# Editing a nanobody against ClpS

The target was the ATP-dependent Clp protease adapter protein ClpS from Gloeobacter.

Target sequence: MSTETLERKSVQRKPMPLYKVLLHNDDHTPMNYVIEVLMKTIPKMQPSKARKIMLEAHNGGVAVVIVCALEHAEFYSESLNRHNLTSTYEPDC

Starting nanobody, numbered sequentially rather than by an antibody scheme: QVQLQESGGGLVQAGGSLRLSCAASGSDLSDYAVGWYRQAPGKQREFVAISNDEYAYYAGSVKGRFTISRDNAKNTVYLQMNSLEPEDTAVYYCNVLEGEEEYWGQGTQVTVSA

Modelled complex:
Amino acid sequence: MSTETLERKSVQRKPMPLYKVLLHNDDHTPMNYVIEVLMKTIPKMQPSKARKIMLEAHNGGVAVVIVCALEHAEFYSESLNRHNLTSTYEPDC
Amino acid sequence: QVQLQESGGGLVQAGGSLRLSCAASGSDLSDYAVGWYRQAPGKQREFVAISNDEYAYYAGSVKGRFTISRDNAKNTVYLQMNSLEPEDTAVYYCNVLEGEEEYWGQGTQVTVSA
């Protein structure tokens, strides 16, 4: 029973065109602040995942924060940059 | 599993206003960025607006005319559409991201007559 709501059709598609949101290393940003911003910005971001992402960026120069549709990726990247982190987004080929 | 339902569409004359609602169940919208998209006949779906509790971002074609807002107590996001033009005619959809998947509502028709 997929839906009991009106006869309107629901469109769900997976996969869809996806983009990676990237966090770039910044040696001057405290690690706990990076974790706090990730948790504030990314829906349902868990502390352990935020720490993993922060460490991946620190150790490898860049980490994938989330993979999502273009407009969400733009929104999250802009939000991270507004909090003084360095973020970009690119197609998830 | 989040489920979304749009409402508030209809027929309106150019220059008029409508307010769309995106009601959610199965998850708390305060935890999400909620996007609005639209699709006119024969065209691809296009972005309209996205917001979280902190700020909102709008497509250039609707900036200044459309406003997104939230009522977290009702688990509902609104799209206030002012100064409507015939070019705004479309089915309007809301979506959320859960994990790496997007979930969409069924859409609500907005028709703007000259």

All structures and binding outcomes here were computed, with no affinity measurements behind them.

## 1. Asn95Phe

The first candidate changed Asn95 in the binder's CDR3, which hydrogen-bonded to target His72. Predicted affinity fell. No reliable binding pose emerged, so the cause was uncertain, but a phenyl ring may have been too bulky for the space of a small amide. The starting design remained the template, the best design so far and the basis for the next candidate.

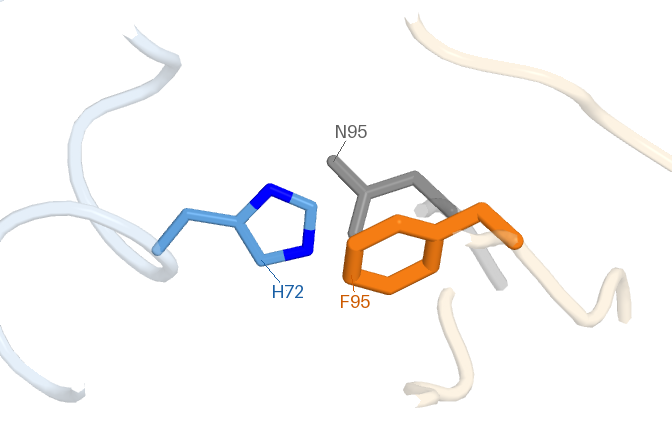
Asn95Phe beside target His72, with the old side chain in gray, the new one in orange and the target in blue. Throughout, dashed lines are the polar contacts of just the one model drawn; a bond that most other predictions lack is treated as absent in the text.

## 2. Tyr32Phe, Ile50Phe and Ser51Val

In CDR1, Tyr32 rested against target Lys44. In CDR2, Ile50 lay on target His72 and Phe75, while Ser51 only grazed Phe75. Editing all three was predicted to be damaging, and the nanobody could not be placed with confidence. A ring at position 50 might have crowded the target helix, but no edit could be blamed individually.

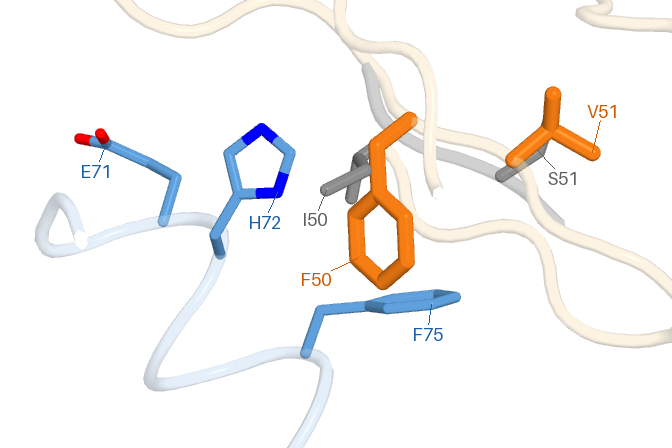
Ile50Phe and Ser51Val, overlaid on the template's pose, with target Glu71, His72 and Phe75.

## 3. Asp31Phe, Tyr32His and Asn52Gly

Binder Asp31 and Tyr32 both touched target Lys44, with Asp31 forming a salt bridge, and Asn52 in CDR2 met target Phe75. Computed binding went down, leaving no dependable pose. The candidate gave up a charge pair and put a flexible glycine into CDR2, but these effects could not be separated from each other or from that of the histidine.

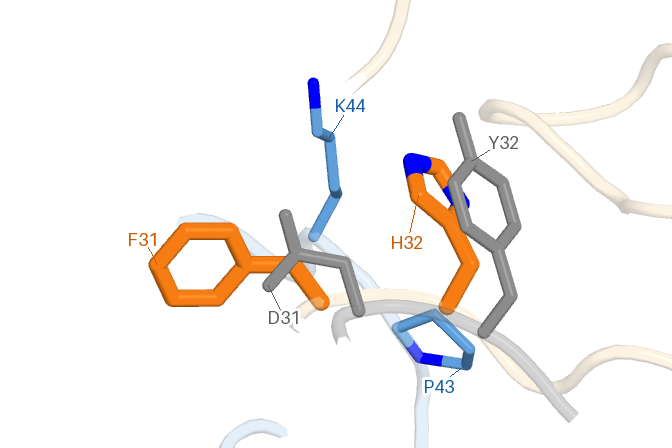
Tyr32His and Asp31Phe with target Pro43 and Lys44.

## 4. Ala33Pro, Ser51Pro and Tyr57Leu

Ala33 in CDR1 sat against target Phe75 and Tyr76. From CDR2, Tyr57 also leaned on Phe75, and Ser51 brushed it. The modelled interface deteriorated, and its geometry became uncertain. Proline restricts the backbone and lacks an amide hydrogen, so the two prolines may have distorted the binding surface, although the leucine could also have contributed.

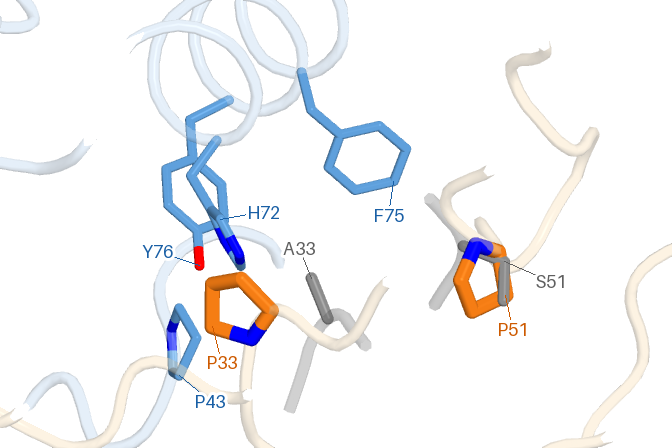
Ala33Pro and Ser51Pro, overlaid on the template's pose, with target Pro43, His72, Phe75 and Tyr76.

## 5. Tyr32Phe

This edit removed only the hydroxyl from binder Tyr32, the ring next to target Lys44. It was predicted to be tolerated, with no clear gain, and was not kept. In a shifted pose, Phe32 touched target Pro43 and Lys44, and binder Glu98 gained a salt bridge to that lysine. The hydroxyl seemed dispensable, which cast suspicion on the CDR2 edits in candidate 2.

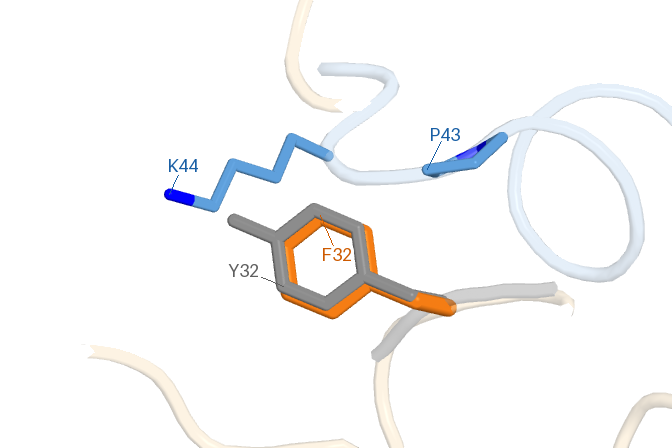
Tyr32Phe with target Pro43 and Lys44.

## 6. Ile50Ser

A small polar serine replaced binder Ile50, which lay across target His72 and Phe75. The result was a fall in predicted affinity. There was no trustworthy pose to inspect, but serine probably offered too little nonpolar surface to cover those rings.

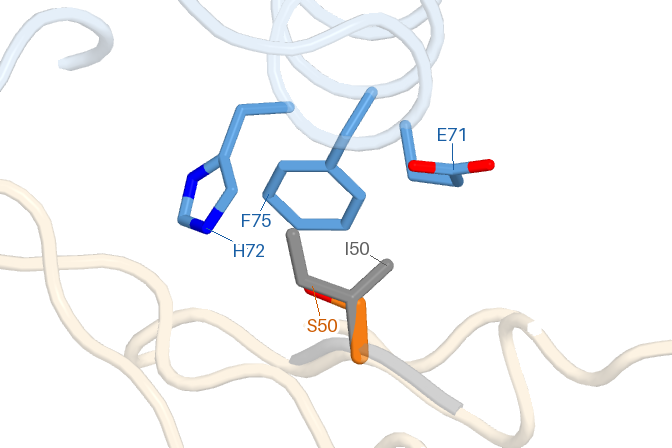
Ile50Ser, overlaid on the template's pose, with target Glu71, His72 and Phe75.

## 7. Asp31Glu

Binder Asp31, which lay against target Lys44 and paired with its charge, was lengthened by one methylene. Computed binding held about level, and the template stayed as it was. Glu31 kept the salt bridge without the close packing, suggesting that exact length mattered little while the charge was preserved.

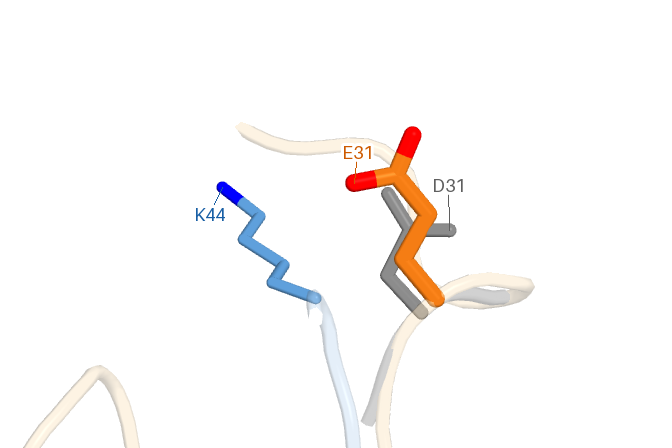
Asp31Glu with target Lys44.

## 8. Asn52Asp

Here the amide of binder Asn52, in contact with target Phe75, became a carboxylate of similar shape. Predicted affinity was essentially unchanged, so the edit was not carried forward. Asp52 still met Phe75, but the pose moved: binder Tyr57 left that ring, and binder Asn95 lost its hydrogen bond to target His72. Keeping the side chain's size probably made the new charge acceptable.

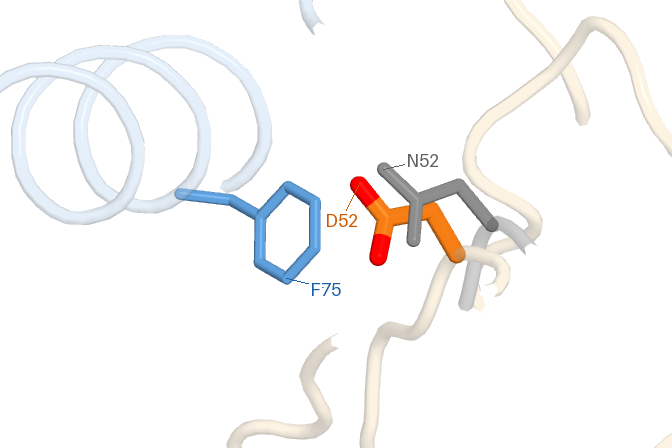
Asn52Asp with target Phe75.

## 9. Tyr32Ile

The ring of binder Tyr32, beside target Lys44, was exchanged for a branched aliphatic chain. This edit was predicted to be damaging and gave no well-defined complex. Since phenylalanine had been tolerated, a flat ring may have suited the lysine's hydrocarbon stem, or the shape of CDR1, better than isoleucine did.

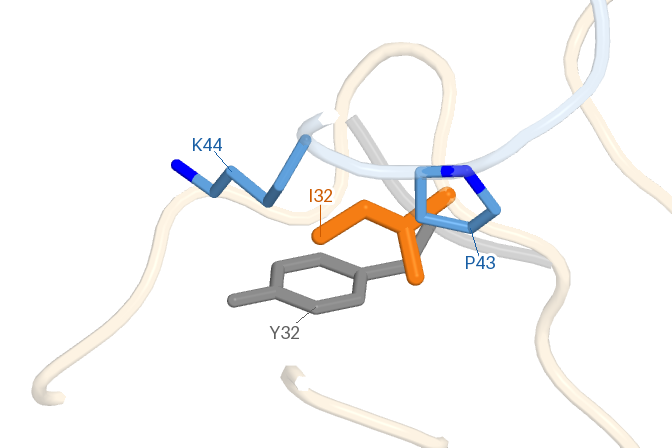
Tyr32Ile, overlaid on the template's pose, with target Pro43 and Lys44.

## 10. Tyr32Trp

Tryptophan took the place of binder Tyr32 at its contact with target Lys44. Computed binding went down, and the nanobody's placement was uncertain. Aromatic character alone was apparently insufficient, perhaps because the indole was too large for the position.

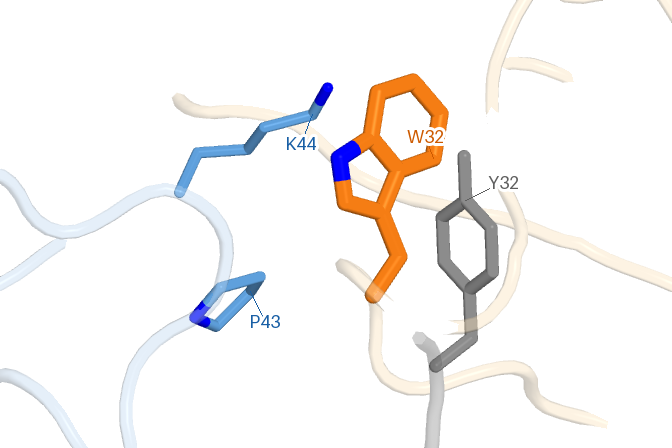
Tyr32Trp with target Pro43 and Lys44.

## 11. Ile50Leu

Binder Ile50, on target His72 and Phe75, was swapped for its isomer. The modelled interface neither improved nor deteriorated appreciably, and the starting design was still the template. Leu50 reached the same rings in a shifted pose, so comparable hydrophobic bulk seemed enough. Binder Asn95 again lost its hydrogen bond to target His72 at no evident cost, which pointed toward bulk as the problem in candidate 1.

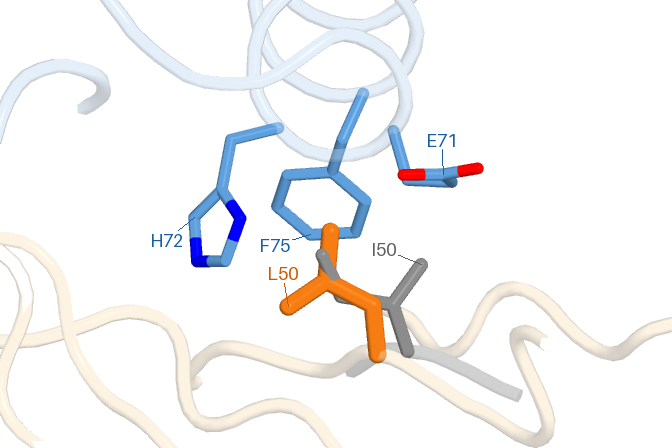
Ile50Leu with target Glu71, His72 and Phe75.

## 12. Tyr55Phe

Tyr55 in CDR2 lay along target Phe75, Ser79 and Arg82, and hydrogen-bonded to the target backbone at Phe75 and Ser79. With its hydroxyl removed, predicted affinity rose, and this candidate became the template.

The pose adjusted so that Phe55 kept those neighbours and also reached target Glu78. In CDR3, Glu100 gained a hydrogen bond to the backbone of target Val67. Backbone groups within a helix usually have hydrogen-bond partners already, so the hydroxyl may have earned little in return for being shielded from water, while a plain ring could settle more closely.

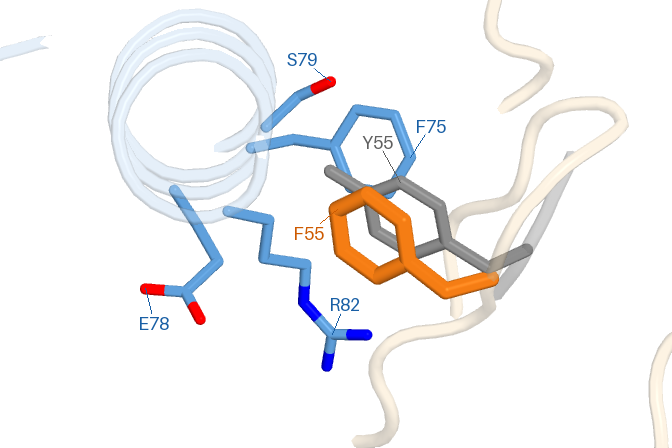
Tyr55Phe with target Phe75, Glu78, Ser79 and Arg82.

## 13. Glu102Asn

In the new template, Glu102 of CDR3 touched target Met16. When it was shortened to a neutral asparagine, the modelled interface deteriorated. Asn102 made no consistent contact with the target, and the hydrogen bond from binder Glu100 to target Val67 disappeared. Asparagine was probably too short and polar to engage the methionine.

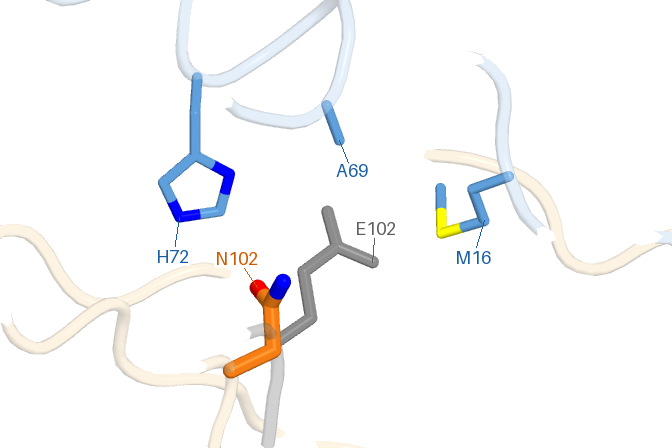
Glu102Asn with target Met16, Ala69 and His72.

## 14. Asn52His

An imidazole ring replaced the amide of binder Asn52, against target Phe75. Predicted affinity fell sharply, and no credible pose remained. Given that the similarly sized aspartate had been tolerated on the earlier template, the likeliest explanation was a lack of room for histidine.

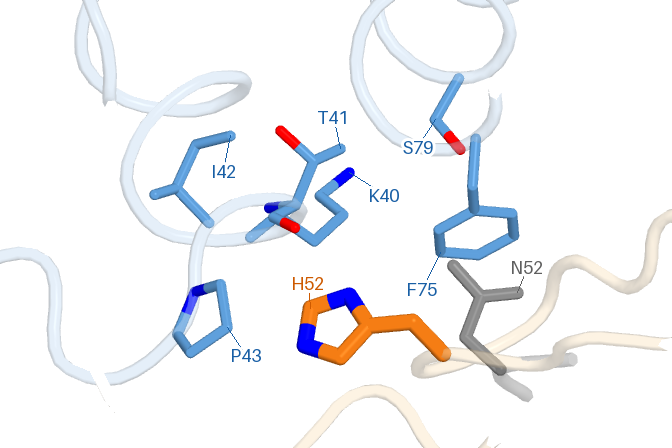
Asn52His with target Lys40, Thr41, Ile42, Pro43, Phe75 and Ser79.

## 15. Tyr32Trp with Phe55 in place

Tryptophan was tried again at binder position 32, where tyrosine now contacted both target Pro43 and Lys44. Once more, computed binding went down. Trp32 touched the same residues, so the local contacts did not explain the result. Binder Glu100 lost its hydrogen bond to target Val67, hinting that the larger ring disturbed the fit farther away.

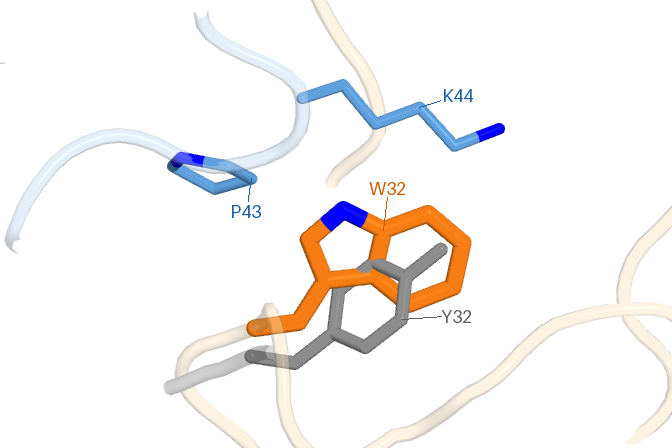
Tyr32Trp beside target Pro43 and Lys44.

## 16. Glu102Phe

This candidate substituted an aromatic ring for binder Glu102, next to target Met16. The edit was predicted to be damaging, leaving Tyr55Phe as the template's only edit. Phe102 reached target Met16, Ala69 and His72, but binder Leu97 lost contact with His72, and binder Glu100 lost its hydrogen bond to target Val67. The rigid ring appeared to gain contacts at its neighbours' expense.

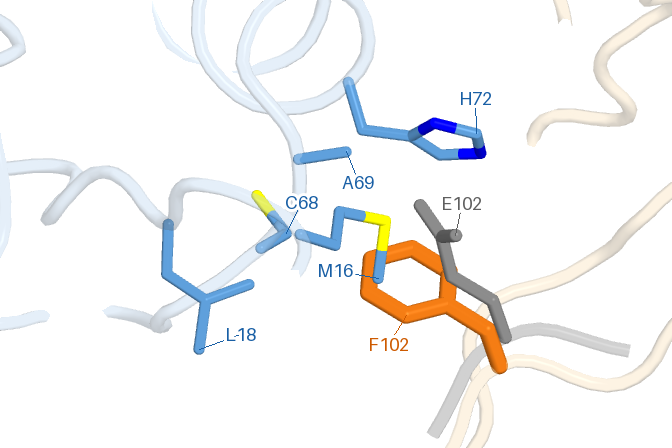
Glu102Phe with target Met16, Leu18, Cys68, Ala69 and His72.

## 17. Tyr57Arg

Tyr57 in CDR2, which in this template rested on target Glu74, was changed to arginine. The modelled interface improved greatly, and the edit joined Tyr55Phe in the template.

Arg57 formed salt bridges with target Glu74 and Glu78 and lay against target Phe75 and Glu78. The glutamates sat about one helical turn apart, presenting an acidic patch on one face of the helix. Arginine probably suited it because the guanidinium group could span both carboxylates while the long stem preserved nonpolar contact.

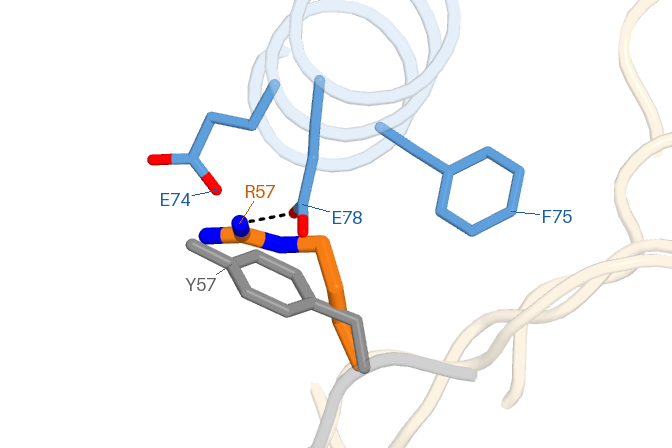
Tyr57Arg with target Glu74, Phe75 and Glu78.

## 18. Leu97Ala, Glu100Ile and Glu102Met

Three CDR3 residues changed together. Leu97 had touched target Cys68 and His72, Glu100 target Val67, and Glu102 target Met16. The combination was predicted to be advantageous and was kept.

Ala97 retained contact with target His72, Ile100 lay on target Leu18 and Val67, and Met102 spanned target Met16 and His72. Elsewhere, binder Tyr32 parted from target Lys44, and binder Ala33 from target Tyr76. Nonpolar side chains plausibly matched this largely hydrophobic patch better than glutamates, and a flexible methionine beside a smaller residue 97 may have fitted where phenylalanine had not. None of the three edits was tested alone, so the gain belonged to the set.

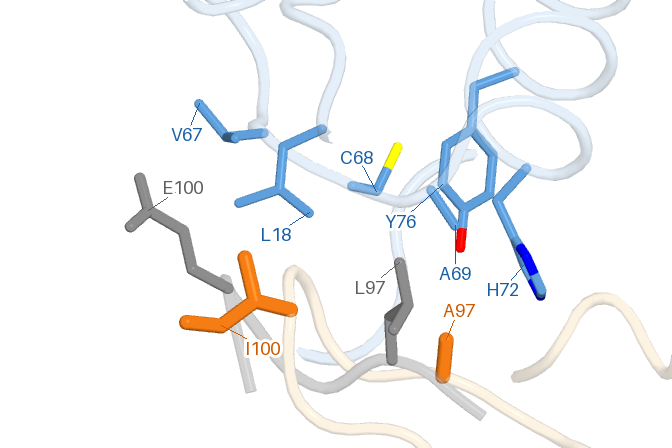
Leu97Ala and Glu100Ile with target Leu18, Val67, Cys68, Ala69, His72 and Tyr76.

## The final design

Candidate 18 was the best overall, carrying Tyr55Phe, Tyr57Arg, Leu97Ala, Glu100Ile and Glu102Met. Its computed binding was far better than that of the starting design, and its interface was modelled with confidence.

Final sequence: QVQLQESGGGLVQAGGSLRLSCAASGSDLSDYAVGWYRQAPGKQREFVAISNDEFARYAGSVKGRFTISRDNAKNTVYLQMNSLEPEDTAVYYCNVAEGIEMYWGQGTQVTVSA

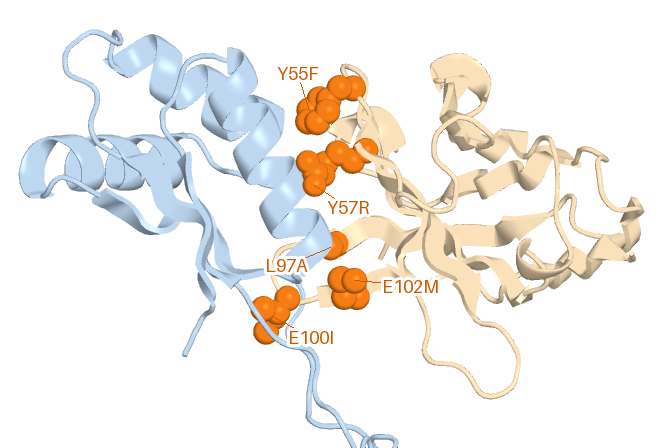
The whole final complex, with the target in pale blue, the binder in pale orange and the side chains that differ from the start as orange spheres.

## What the predictions favored for ClpS

The interface centred on the target helix running through Glu71 to His83, especially Phe75, which binder residues 33, 50, 52, 55 and 57 surrounded. The predictions most strongly favored arginine at 57, facing target Glu74 and Glu78. They also favored phenylalanine over tyrosine at 55, an aliphatic residue such as isoleucine or leucine at 50, and a compact asparagine or aspartate at 52. At the edges, framework Phe47 met target Glu71, and binder Glu54 made a salt bridge to target Lys40 and a hydrogen bond to target His83, though neither position was varied.

In CDR3, the favored arrangement combined a small residue at 97 with nonpolar, nonaromatic chains at 100 and 102, covering target Met16, Leu18, Val67 and His72. In CDR1, position 32 did best with tyrosine or phenylalanine near target Pro43.

The single edits to avoid were isoleucine or tryptophan at binder position 32, serine at 50, phenylalanine at 95, asparagine or phenylalanine at 102, and above all histidine at 52. Prolines at 33 and 51, phenylalanine at 31 or 50, and glycine at 52 remained suspect, having appeared only in combinations that lowered predicted affinity.